The target is the bacterial S4 domain protein YaaA: MKEQRIKIDTEFIKLDQLLKLSNQVSTGGEAKVCILSEEVKVNGEIETRRGKKIRSGDKVEINGELIVVE

The starting antibody Fv, numbered sequentially along its heavy (H:) and light (L:) chains, is: VH: QVQLVQSGAEVKKPGSSVKVSCKASGGTFNFRQASWVRQAPGQGLEYLGEVKLFTGSTNYNKKFKGRVTITADKSTSTAYMELSSLRSEDTAVYYCARIYLFPPRKGTDDDYWGQGTMVTVSS VL: DVVMTQSPLSLPVTLGQPASISCRSSQSLVNFFGDNLLNWFQQRPGQSPRRLIYKANKRPSGVPDRFSGSGSGTDFTLKISRVEAEDVGVYYCMQDYDEHFTFGQGTKLEIK

The two are predicted to dock like this:
């Protein structure tokens, strides 16, 4: 599985913003489509909330790729 | 109904290039990633690479690096695969597919495969 | 690259009898979550491939329960409890653990 590590310097980042920051999508609208289509997992569970707060230590899966938030 | 529709069969000479298209249509299908897989006559499946339609980001099988170019047009939900410097061993059916890491898609658990495009390379 | 090795490459089976196909990977397919990223595909004559198993042992909706997967790490097995005429085709294991997918060589299942 391809891994990407994303360091955040805030307490959290919203899931849709994380998908943009990680180059999985180009826009918030594209992020919403992926999330609402049940194609995104957070810590092994399908996530449908684009505003889900993602913190250091969380792991996000999309399109066969793993995003490790640090 | 969600469908991946590929361009028609092609006959090419050695040394030339071929470009195959793959267009998604129907339903709420989200053709966000396209994988390209080929199968020579009587042989197994071989992965060529993939593209993320939203960003244009690609990943290639190193065997084909330098000869394969995979692109996408997200506005038309279309992916393209171009193979250059063709040889007779490139004769194969070329498939595009949306292959999921985990298939919990609403309404379907299946991957989506195009119908295949036969590319014949002969002199 | 992750090399996927299947055995047998040809599998003649009597209708109604079980069939078993082995797949071995050149490295562990276990990801961070403990999932085994190993898939089984069926390709019937003249058709596109169809996923039968994902994550080593999970069956997508619509796949008959006579198909089951097992194994972990580097050794995996596809089982068909009772072979039916419609099961004729070529079966591929495929890993989606590494950066790009690789397939096994294929196992041709035939009715004898």
């Amino acid at each position: 599985m391809k891994e990407q590590r994303i360091k955040i310097d805030t307490e959290f980042i919203k899931l849709d913003q994380l998908l943009k920051l990680s180059n999985q999508v180009s826009t918030g609208g594209e992020a919403k489509v992926c999330i609402l289509s049940e194609e995104v997992k957070v810590n092994g569970e399908i996530e449908t909330r684009r505003g889900k707060k993602i913190r250091s230590g969380d792991k996000v899966e999309i399109n066969g790729e793993l995003i490790v938030v640090e | 109904q969600v469908q991946l529709v590929q361009s028609g069969a092609e006959v090419k000479k050695p040394g030339s290039s071929v470009k195959v298209s793959c267009k998604a249509s129907g339903g709420t299908f989200n053709f966000r990633q396209a994988s390209w897989v080929r199968q020579a006559p009587g042989q197994g499946l071989e992965y060529l690479g993939e593209v993320k339609l939203f960003t244009g980001s690609t990943n290639y099988n190193k065997k084909f690096k330098g000869r394969v170019t995979i692109t996408a047009d997200k506005s038309t939900s279309t992916a393209y695969m171009e193979l250059s410097s063709l040889r007779s061993e490139d004769t194969a059916v070329y498939y595009c597919a949306r292959i999921y890491l985990f298939p919990p898609r609403k309404g379907t658990d299946d991957d989506y495969w195009g119908q295949g495009t036969m590319v014949t390379v002969s002199s | 690259d992750v090399v996927m090795t299947q055995s047998p490459l040809s599998l003649p089976v009597t209708l109604g009898q079980p069939a078993s196909i082995s797949c071995r990977s050149s490295q562990s397919l276990v990801n961070f979550f403990g999932d085994n990223l190993l898939n089984w595909f069926q390709q019937r004559p003249g058709q596109s491939p169809r996923r039968l198993i994902y994550k080593a042992n999970k069956r997508p909706s619509g796949v008959p329960d006579r198909f089951s997967g097992s194994g972990s790490g580097t050794d995996f097995t596809l089982k068909i409890s009772r072979v039916e005429a419609e099961d004729v085709g070529v079966y591929y294991c495929m890993q989606d653990y590494d950066e790009h997918f690789t397939f096994g060589q294929g196992t041709k299942l035939e009715i004898k």

No binding experiment stands behind what follows; the structures and outcomes are all computed predictions.

What does H:P104S do to target engagement? It is predicted to strengthen it, and this candidate becomes the baseline. H:Pro104, in CDR-H3, has no lasting contact with the target, and serine only grazes target Ile46. The clearer gains lie elsewhere: H:Asn30 and H:Pro103 settle against target Glu39, with H:Asn30 also forming a hydrogen bond to it. Removing a rigid proline may let the loop seat better.

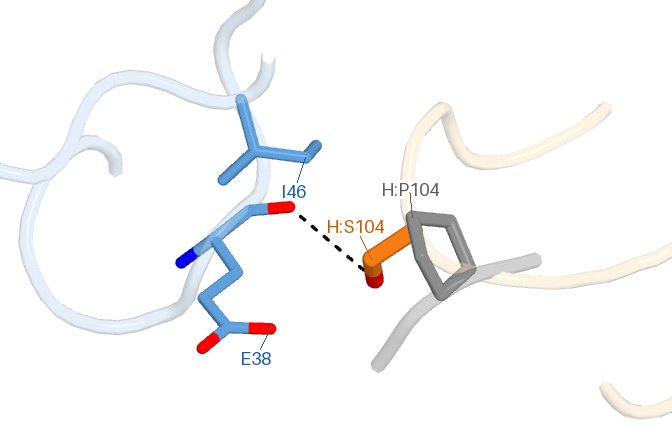
H:P104S near target Glu38 and Ile46, with the old side chain in gray, the new one in orange and target residues in blue. The close-ups each come from a single predicted structure, whose polar contacts are dashed; the text counts only contacts that most of the models share.

Does combining H:S57N with L:D96E raise, lower or preserve binding? It lowers predicted binding, so the baseline stays. In CDR-H2, H:Asn57 turns a faint contact with target Asn23 into a hydrogen bond to its backbone. In CDR-L3, however, L:Asp96 has a backbone-to-backbone hydrogen bond with target Met1, which L:Glu96 hardly reaches. That loss may outweigh the gain, though neither substitution is tested alone.

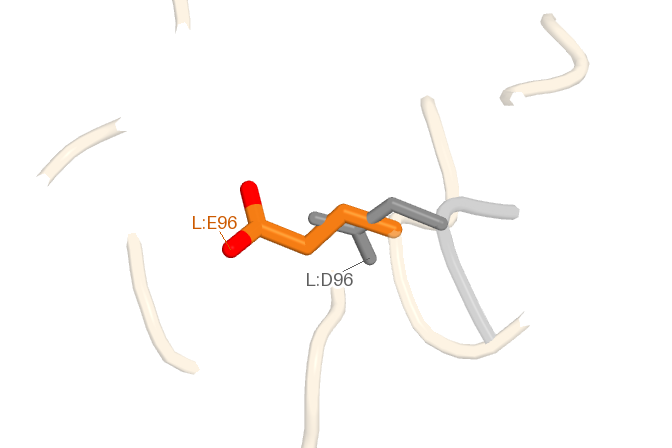
L:D96E, with no target residue near enough to be drawn.

If we introduce H:F54M and L:E99Q, should we expect the binder to improve? No, expect a large decline. H:Phe54, in CDR-H2, rests against target Val25, Glu30 and Cys34 and makes a backbone hydrogen bond with Ser26, whereas L:Glu99, in CDR-L3, only brushes target Lys2. The candidate cannot be placed reliably on the target, so its contacts are unknown. Disturbed packing at H:54 is a plausible cause, but the light-chain substitution may contribute.

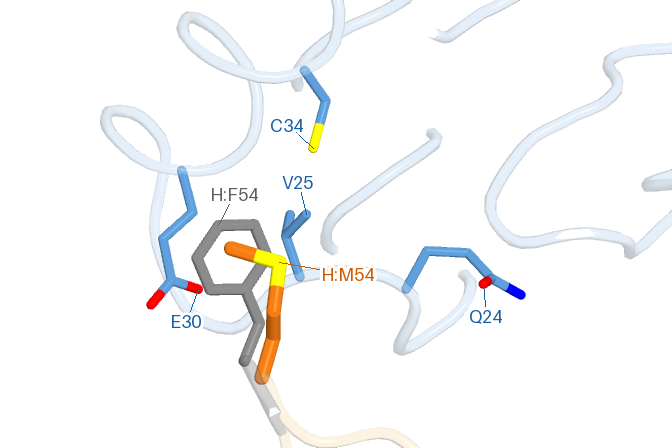
H:F54M beside target Gln24, Val25, Glu30 and Cys34.

How is binding affected by H:Y100E? Very negatively, according to the prediction. H:Tyr100, in CDR-H3, lies against target Asn63; with glutamate there, no dependable binding arrangement emerges. The likely cost is the loss of a broad aromatic surface, together with a new negative charge facing an already acidic part of the target.

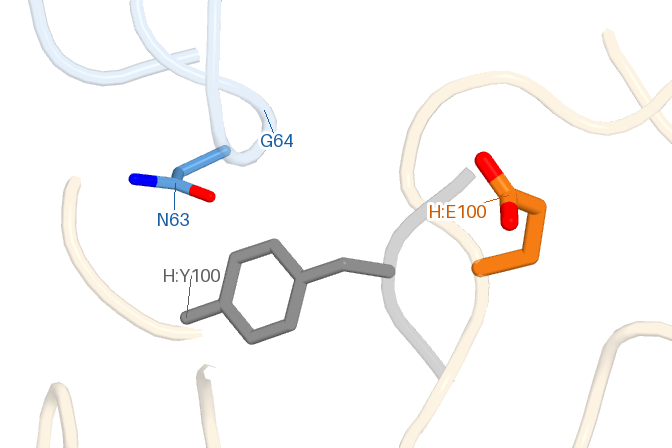
H:Y100E laid onto the baseline pose, with target Asn63 and Gly64.

True or false: H:R32N, H:S57Y and L:Y97W together make a weaker binder? True, it is predicted to be weaker. H:Arg32, in CDR-H1, leans on target Glu39 and forms a salt bridge with it, while asparagine offers only a hydrogen bond. H:Tyr57 finds no steady partner, and L:Trp97 keeps the backbone hydrogen bond that tyrosine makes with target Met1. Losing the charge at H:32 is a reasonable suspect, although H:Arg98 picks up a salt bridge to the same glutamate and the three effects cannot be separated.

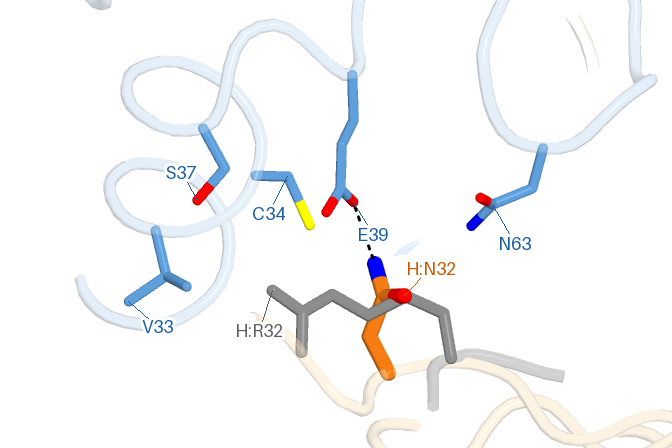
H:R32N with target Val33, Cys34, Ser37, Glu39 and Asn63.

What consequence do H:Q33L, H:P103E and L:F32Y have for target engagement? Stronger engagement is predicted, and all three enter the baseline. In CDR-H1, H:Leu33 sits against target Asn63, which glutamine only skims. In CDR-L1, L:Tyr32 keeps phenylalanine's contact with target Lys59 and extends to Glu3 and Leu66. H:Glu103 gives up proline's packing against target Glu39 and Lys41 for glancing contacts with Lys41 and Ile46. The added packing may explain the net gain, but no single substitution can claim it.

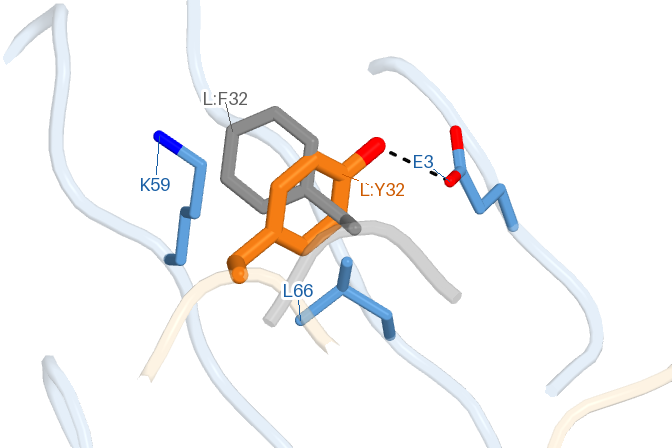
L:F32Y with target Glu3, Lys59 and Leu66.

Does L:F33Y raise, lower or preserve binding? It raises predicted binding and joins the baseline. L:Phe33, in CDR-L1, touches target Asn43, Gly44, Lys59 and Glu61, while tyrosine keeps only Lys59. A close approach of like charges, between L:Lys55 and target Lys41, also disappears. That relief may help, as may a more polar ring on a charged surface, but the contacts do not clearly explain the gain.

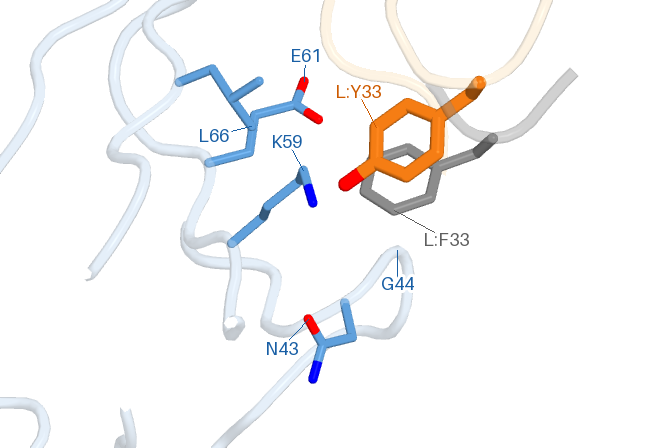
L:F33Y with target Asn43, Gly44, Lys59, Glu61 and Leu66.

Should we expect H:F54K with L:Y32Q to improve the binder? No, expect a steep decline. The substitutions remove the ring that covers target Val25, Glu30 and Cys34 and the ring that meets target Glu3, Lys59 and Leu66, and the modelled complex becomes unreliable. Flexible polar side chains probably replace that packing poorly, though how the damage divides between the sites is unknown.

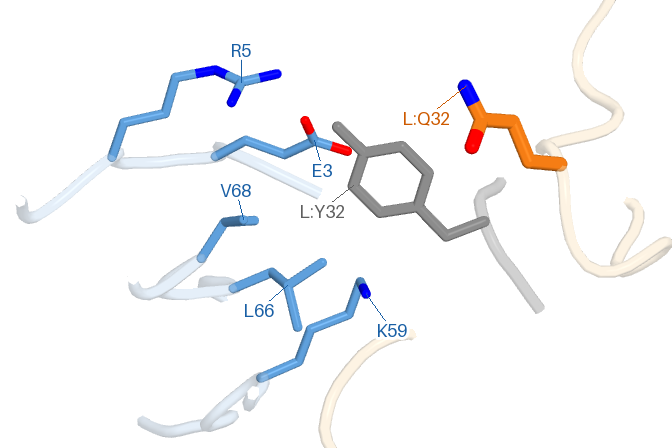
L:Y32Q laid onto the baseline pose, with target Glu3, Arg5, Lys59, Leu66 and Val68.

How is binding affected by L:Y97R and L:E99Y? Positively, in the prediction, and both are carried forward. L:Arg97 loses the backbone hydrogen bond to target Met1 and only grazes Met1 and Lys2. L:Tyr99, in place of a scarcely engaged glutamate, lies against target Lys2 and Glu65 and hydrogen-bonds to the latter. L:Phe101 also gains contact with target Lys2, and L:Tyr32 a backbone hydrogen bond with target Glu3. A neutral ring bearing a hydroxyl plausibly suits this mixed-charge patch, although the pair is judged together.

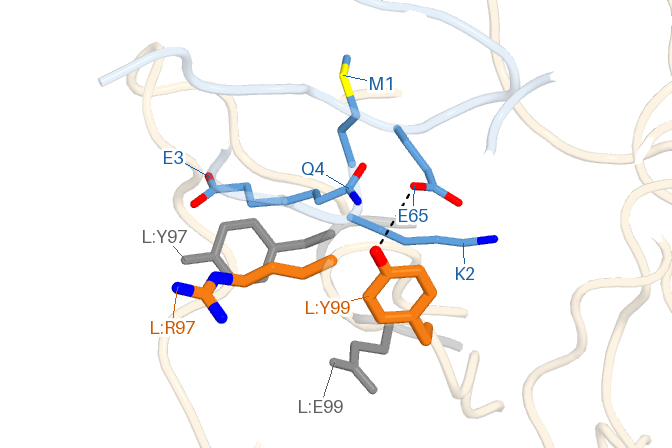
L:E99Y and L:Y97R with target Met1, Lys2, Glu3, Gln4 and Glu65.

True or false: H:N30R, H:E50Y and H:F54H together make a stronger binder? False, it is predicted to be far weaker. In the baseline, H:Asn30 of CDR-H1 contacts target Glu39, H:Glu50 of CDR-H2 forms a salt bridge with target Lys2 despite lying near Glu65, and H:Phe54 covers the target patch around Val25 and Cys34. The candidate has no trustworthy pose. The removed charge pair, a more polar ring or added bulk could each contribute.

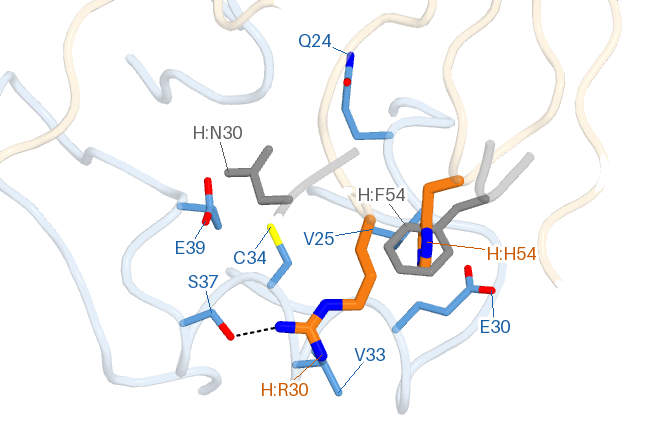
H:F54H and H:N30R with target residues including Val25, Glu30, Cys34 and Glu39.

What does H:R32I do to target engagement? Much weaker engagement is predicted. Isoleucine still touches target Glu39 but cannot reproduce arginine's salt bridge. The binder shifts, losing the contact of H:Asn30 with target Glu39 and the salt bridge from H:Glu50 to target Lys2. New contacts with target Gln24, Val33 and Asn63 do not compensate. This lone substitution suggests that the charge pair helps hold the whole binder in position.

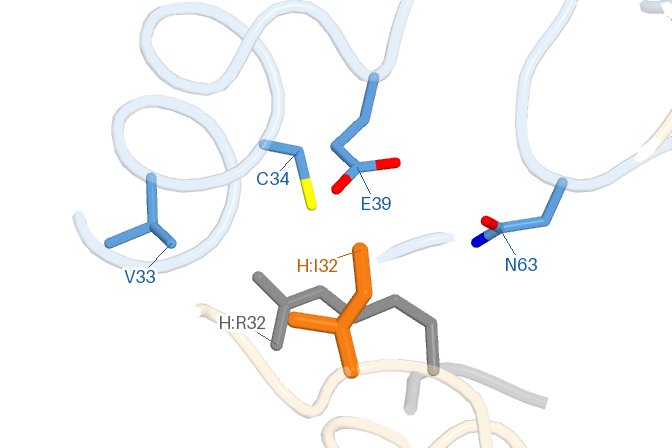
H:R32I with target Val33, Cys34, Glu39 and Asn63.

Do H:N30H, H:K52S and L:F101E together raise, lower or preserve binding? They sharply lower predicted binding. H:Lys52, in CDR-H2, rests on target Gln24 and forms a salt bridge with Glu65, roles for which a short, neutral serine seems ill suited. Also replaced are H:Asn30, which meets target Glu39, and L:Phe101 of CDR-L3, which meets target Lys2. The resulting complex is too uncertain to show which change matters most.

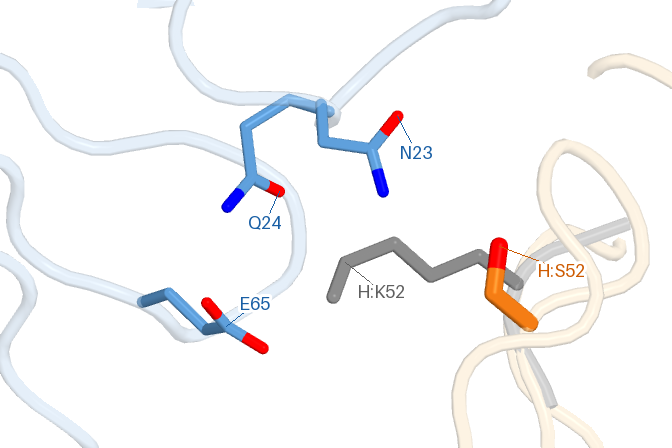
H:K52S with target Asn23, Gln24 and Glu65.

If we introduce L:N31F, should we expect an improvement? No, expect a decline. L:Asn31, in CDR-L1, only brushes target Met1 and Glu3, while phenylalanine presses against both and against Leu66. Its neighbours adjust: L:Tyr33 loses target Leu66, and L:Tyr32 trades its backbone hydrogen bond with target Glu3 for another hydrogen bond and packing there. The salt bridge from H:Glu50 to target Lys2 also goes. The new ring may be competing for a surface that is already well used.

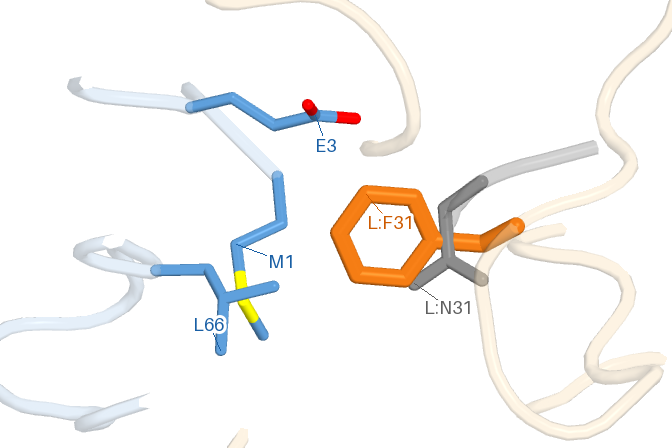
L:N31F with target Met1, Glu3 and Leu66.

How is binding affected by H:F102P? The predicted effect is negative. H:Phe102, in CDR-H3, spreads across target Glu39, Lys41 and Ile46, whereas proline holds no persistent contact. The aromatic ring probably matters because it can cover the isoleucine and the nonpolar stems of the charged side chains.

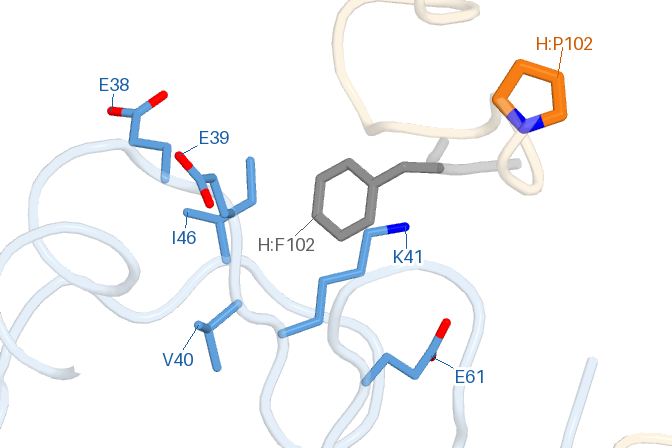
H:F102P with target Glu38, Glu39, Val40, Lys41, Ile46 and Glu61.

True or false: H:F102K with L:Y99E makes a weaker binder? True, computed binding weakens. H:Lys102 only skims target Glu39 and Asn63, forming no salt bridge to replace the ring's packing. Restoring L:Glu99 removes tyrosine's contacts with target Lys2 and Glu65, and L:Phe101 loses that lysine too. A new salt bridge from L:Arg97 to target Glu3 is not enough. Both sites appear to favor rings over these charges, in line with the earlier candidates.

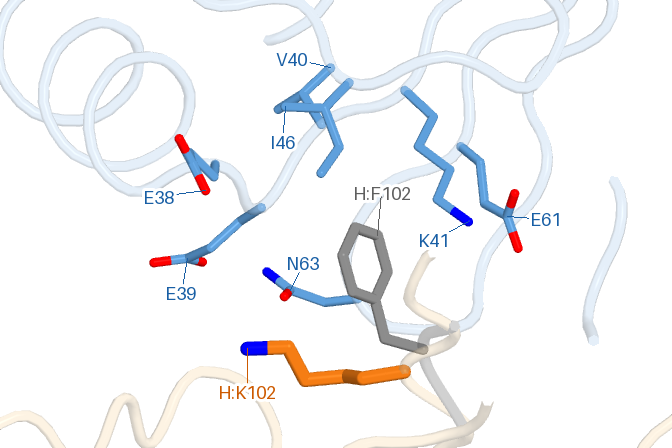
H:F102K with target residues including Glu39, Lys41, Ile46 and Asn63.

What consequence does H:F54L have for target engagement? Essentially no change is predicted, and the baseline stays. Leucine keeps the backbone hydrogen bond with target Ser26 and the packing against Glu30, but not phenylalanine's contacts with Val25 and Cys34. An aromatic ring therefore seems dispensable here. Methionine, lysine and histidine each come with other substitutions, so their large declines cannot be assigned to this position alone.

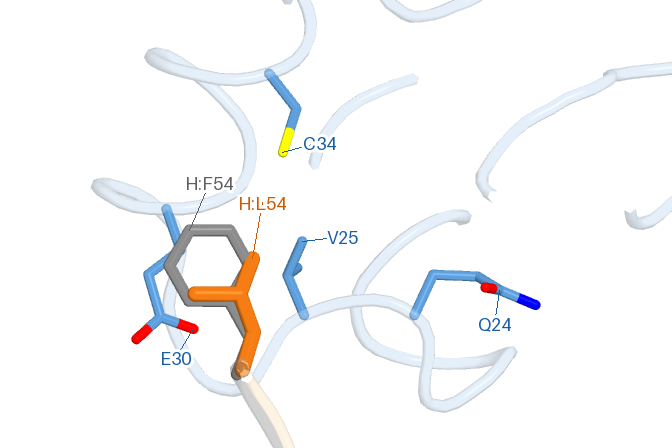
H:F54L beside target Gln24, Val25, Glu30 and Cys34.

The best design overall carries H:Q33L, H:P103E, H:P104S, L:F32Y, L:F33Y, L:Y97R and L:E99Y. It is predicted to bind far better than the starting antibody, with a confidently modelled interface.

Its sequence is: VH: QVQLVQSGAEVKKPGSSVKVSCKASGGTFNFRLASWVRQAPGQGLEYLGEVKLFTGSTNYNKKFKGRVTITADKSTSTAYMELSSLRSEDTAVYYCARIYLFESRKGTDDDYWGQGTMVTVSS VL: DVVMTQSPLSLPVTLGQPASISCRSSQSLVNYYGDNLLNWFQQRPGQSPRRLIYKANKRPSGVPDRFSGSGSGTDFTLKISRVEAEDVGVYYCMQDRDYHFTFGQGTKLEIK

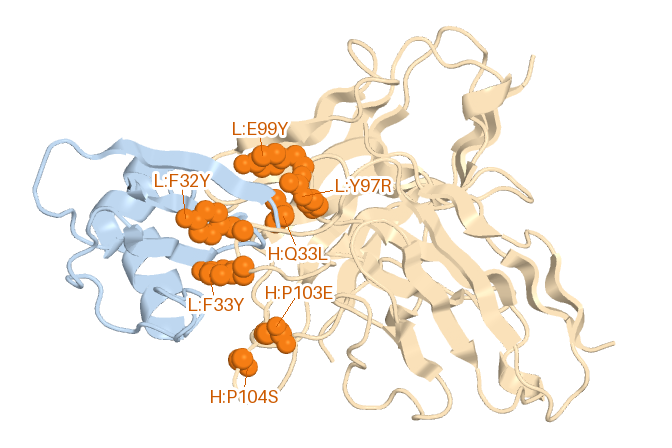
The final complex, with the target in pale blue, the binder in pale orange and side chains that differ from the start as orange spheres.

Against YaaA, the predictions favor well-placed charge pairs surrounded by aromatic packing. The best-supported charge is H:Arg32 opposite target Glu39. The final model also pairs H:Lys52 with target Glu65, H:Glu50 with target Lys2, H:Lys74 with target Glu30 and H:Arg105 with target Glu45, though none of these is tested alone.

Single substitutions support rings at H:100, against target Asn63 and Gly64, and at H:102, over target Glu39, Lys41 and Ile46, as well as tyrosine at L:33 beside target Lys59. Combined substitutions point to tyrosine at L:32, near target Glu3, Lys59 and Leu66, and at L:99, against target Lys2 and Glu65. They also suggest keeping the backbone hydrogen bond from L:Asp96 to target Met1. H:54 accepts phenylalanine or leucine, and H:104 does better with serine than proline.

The predictions argue against neutralizing H:Arg32, exchanging the CDR-H3 rings for charges or proline, and crowding L:31 with a bulky ring whose new contacts come at its neighbours' expense.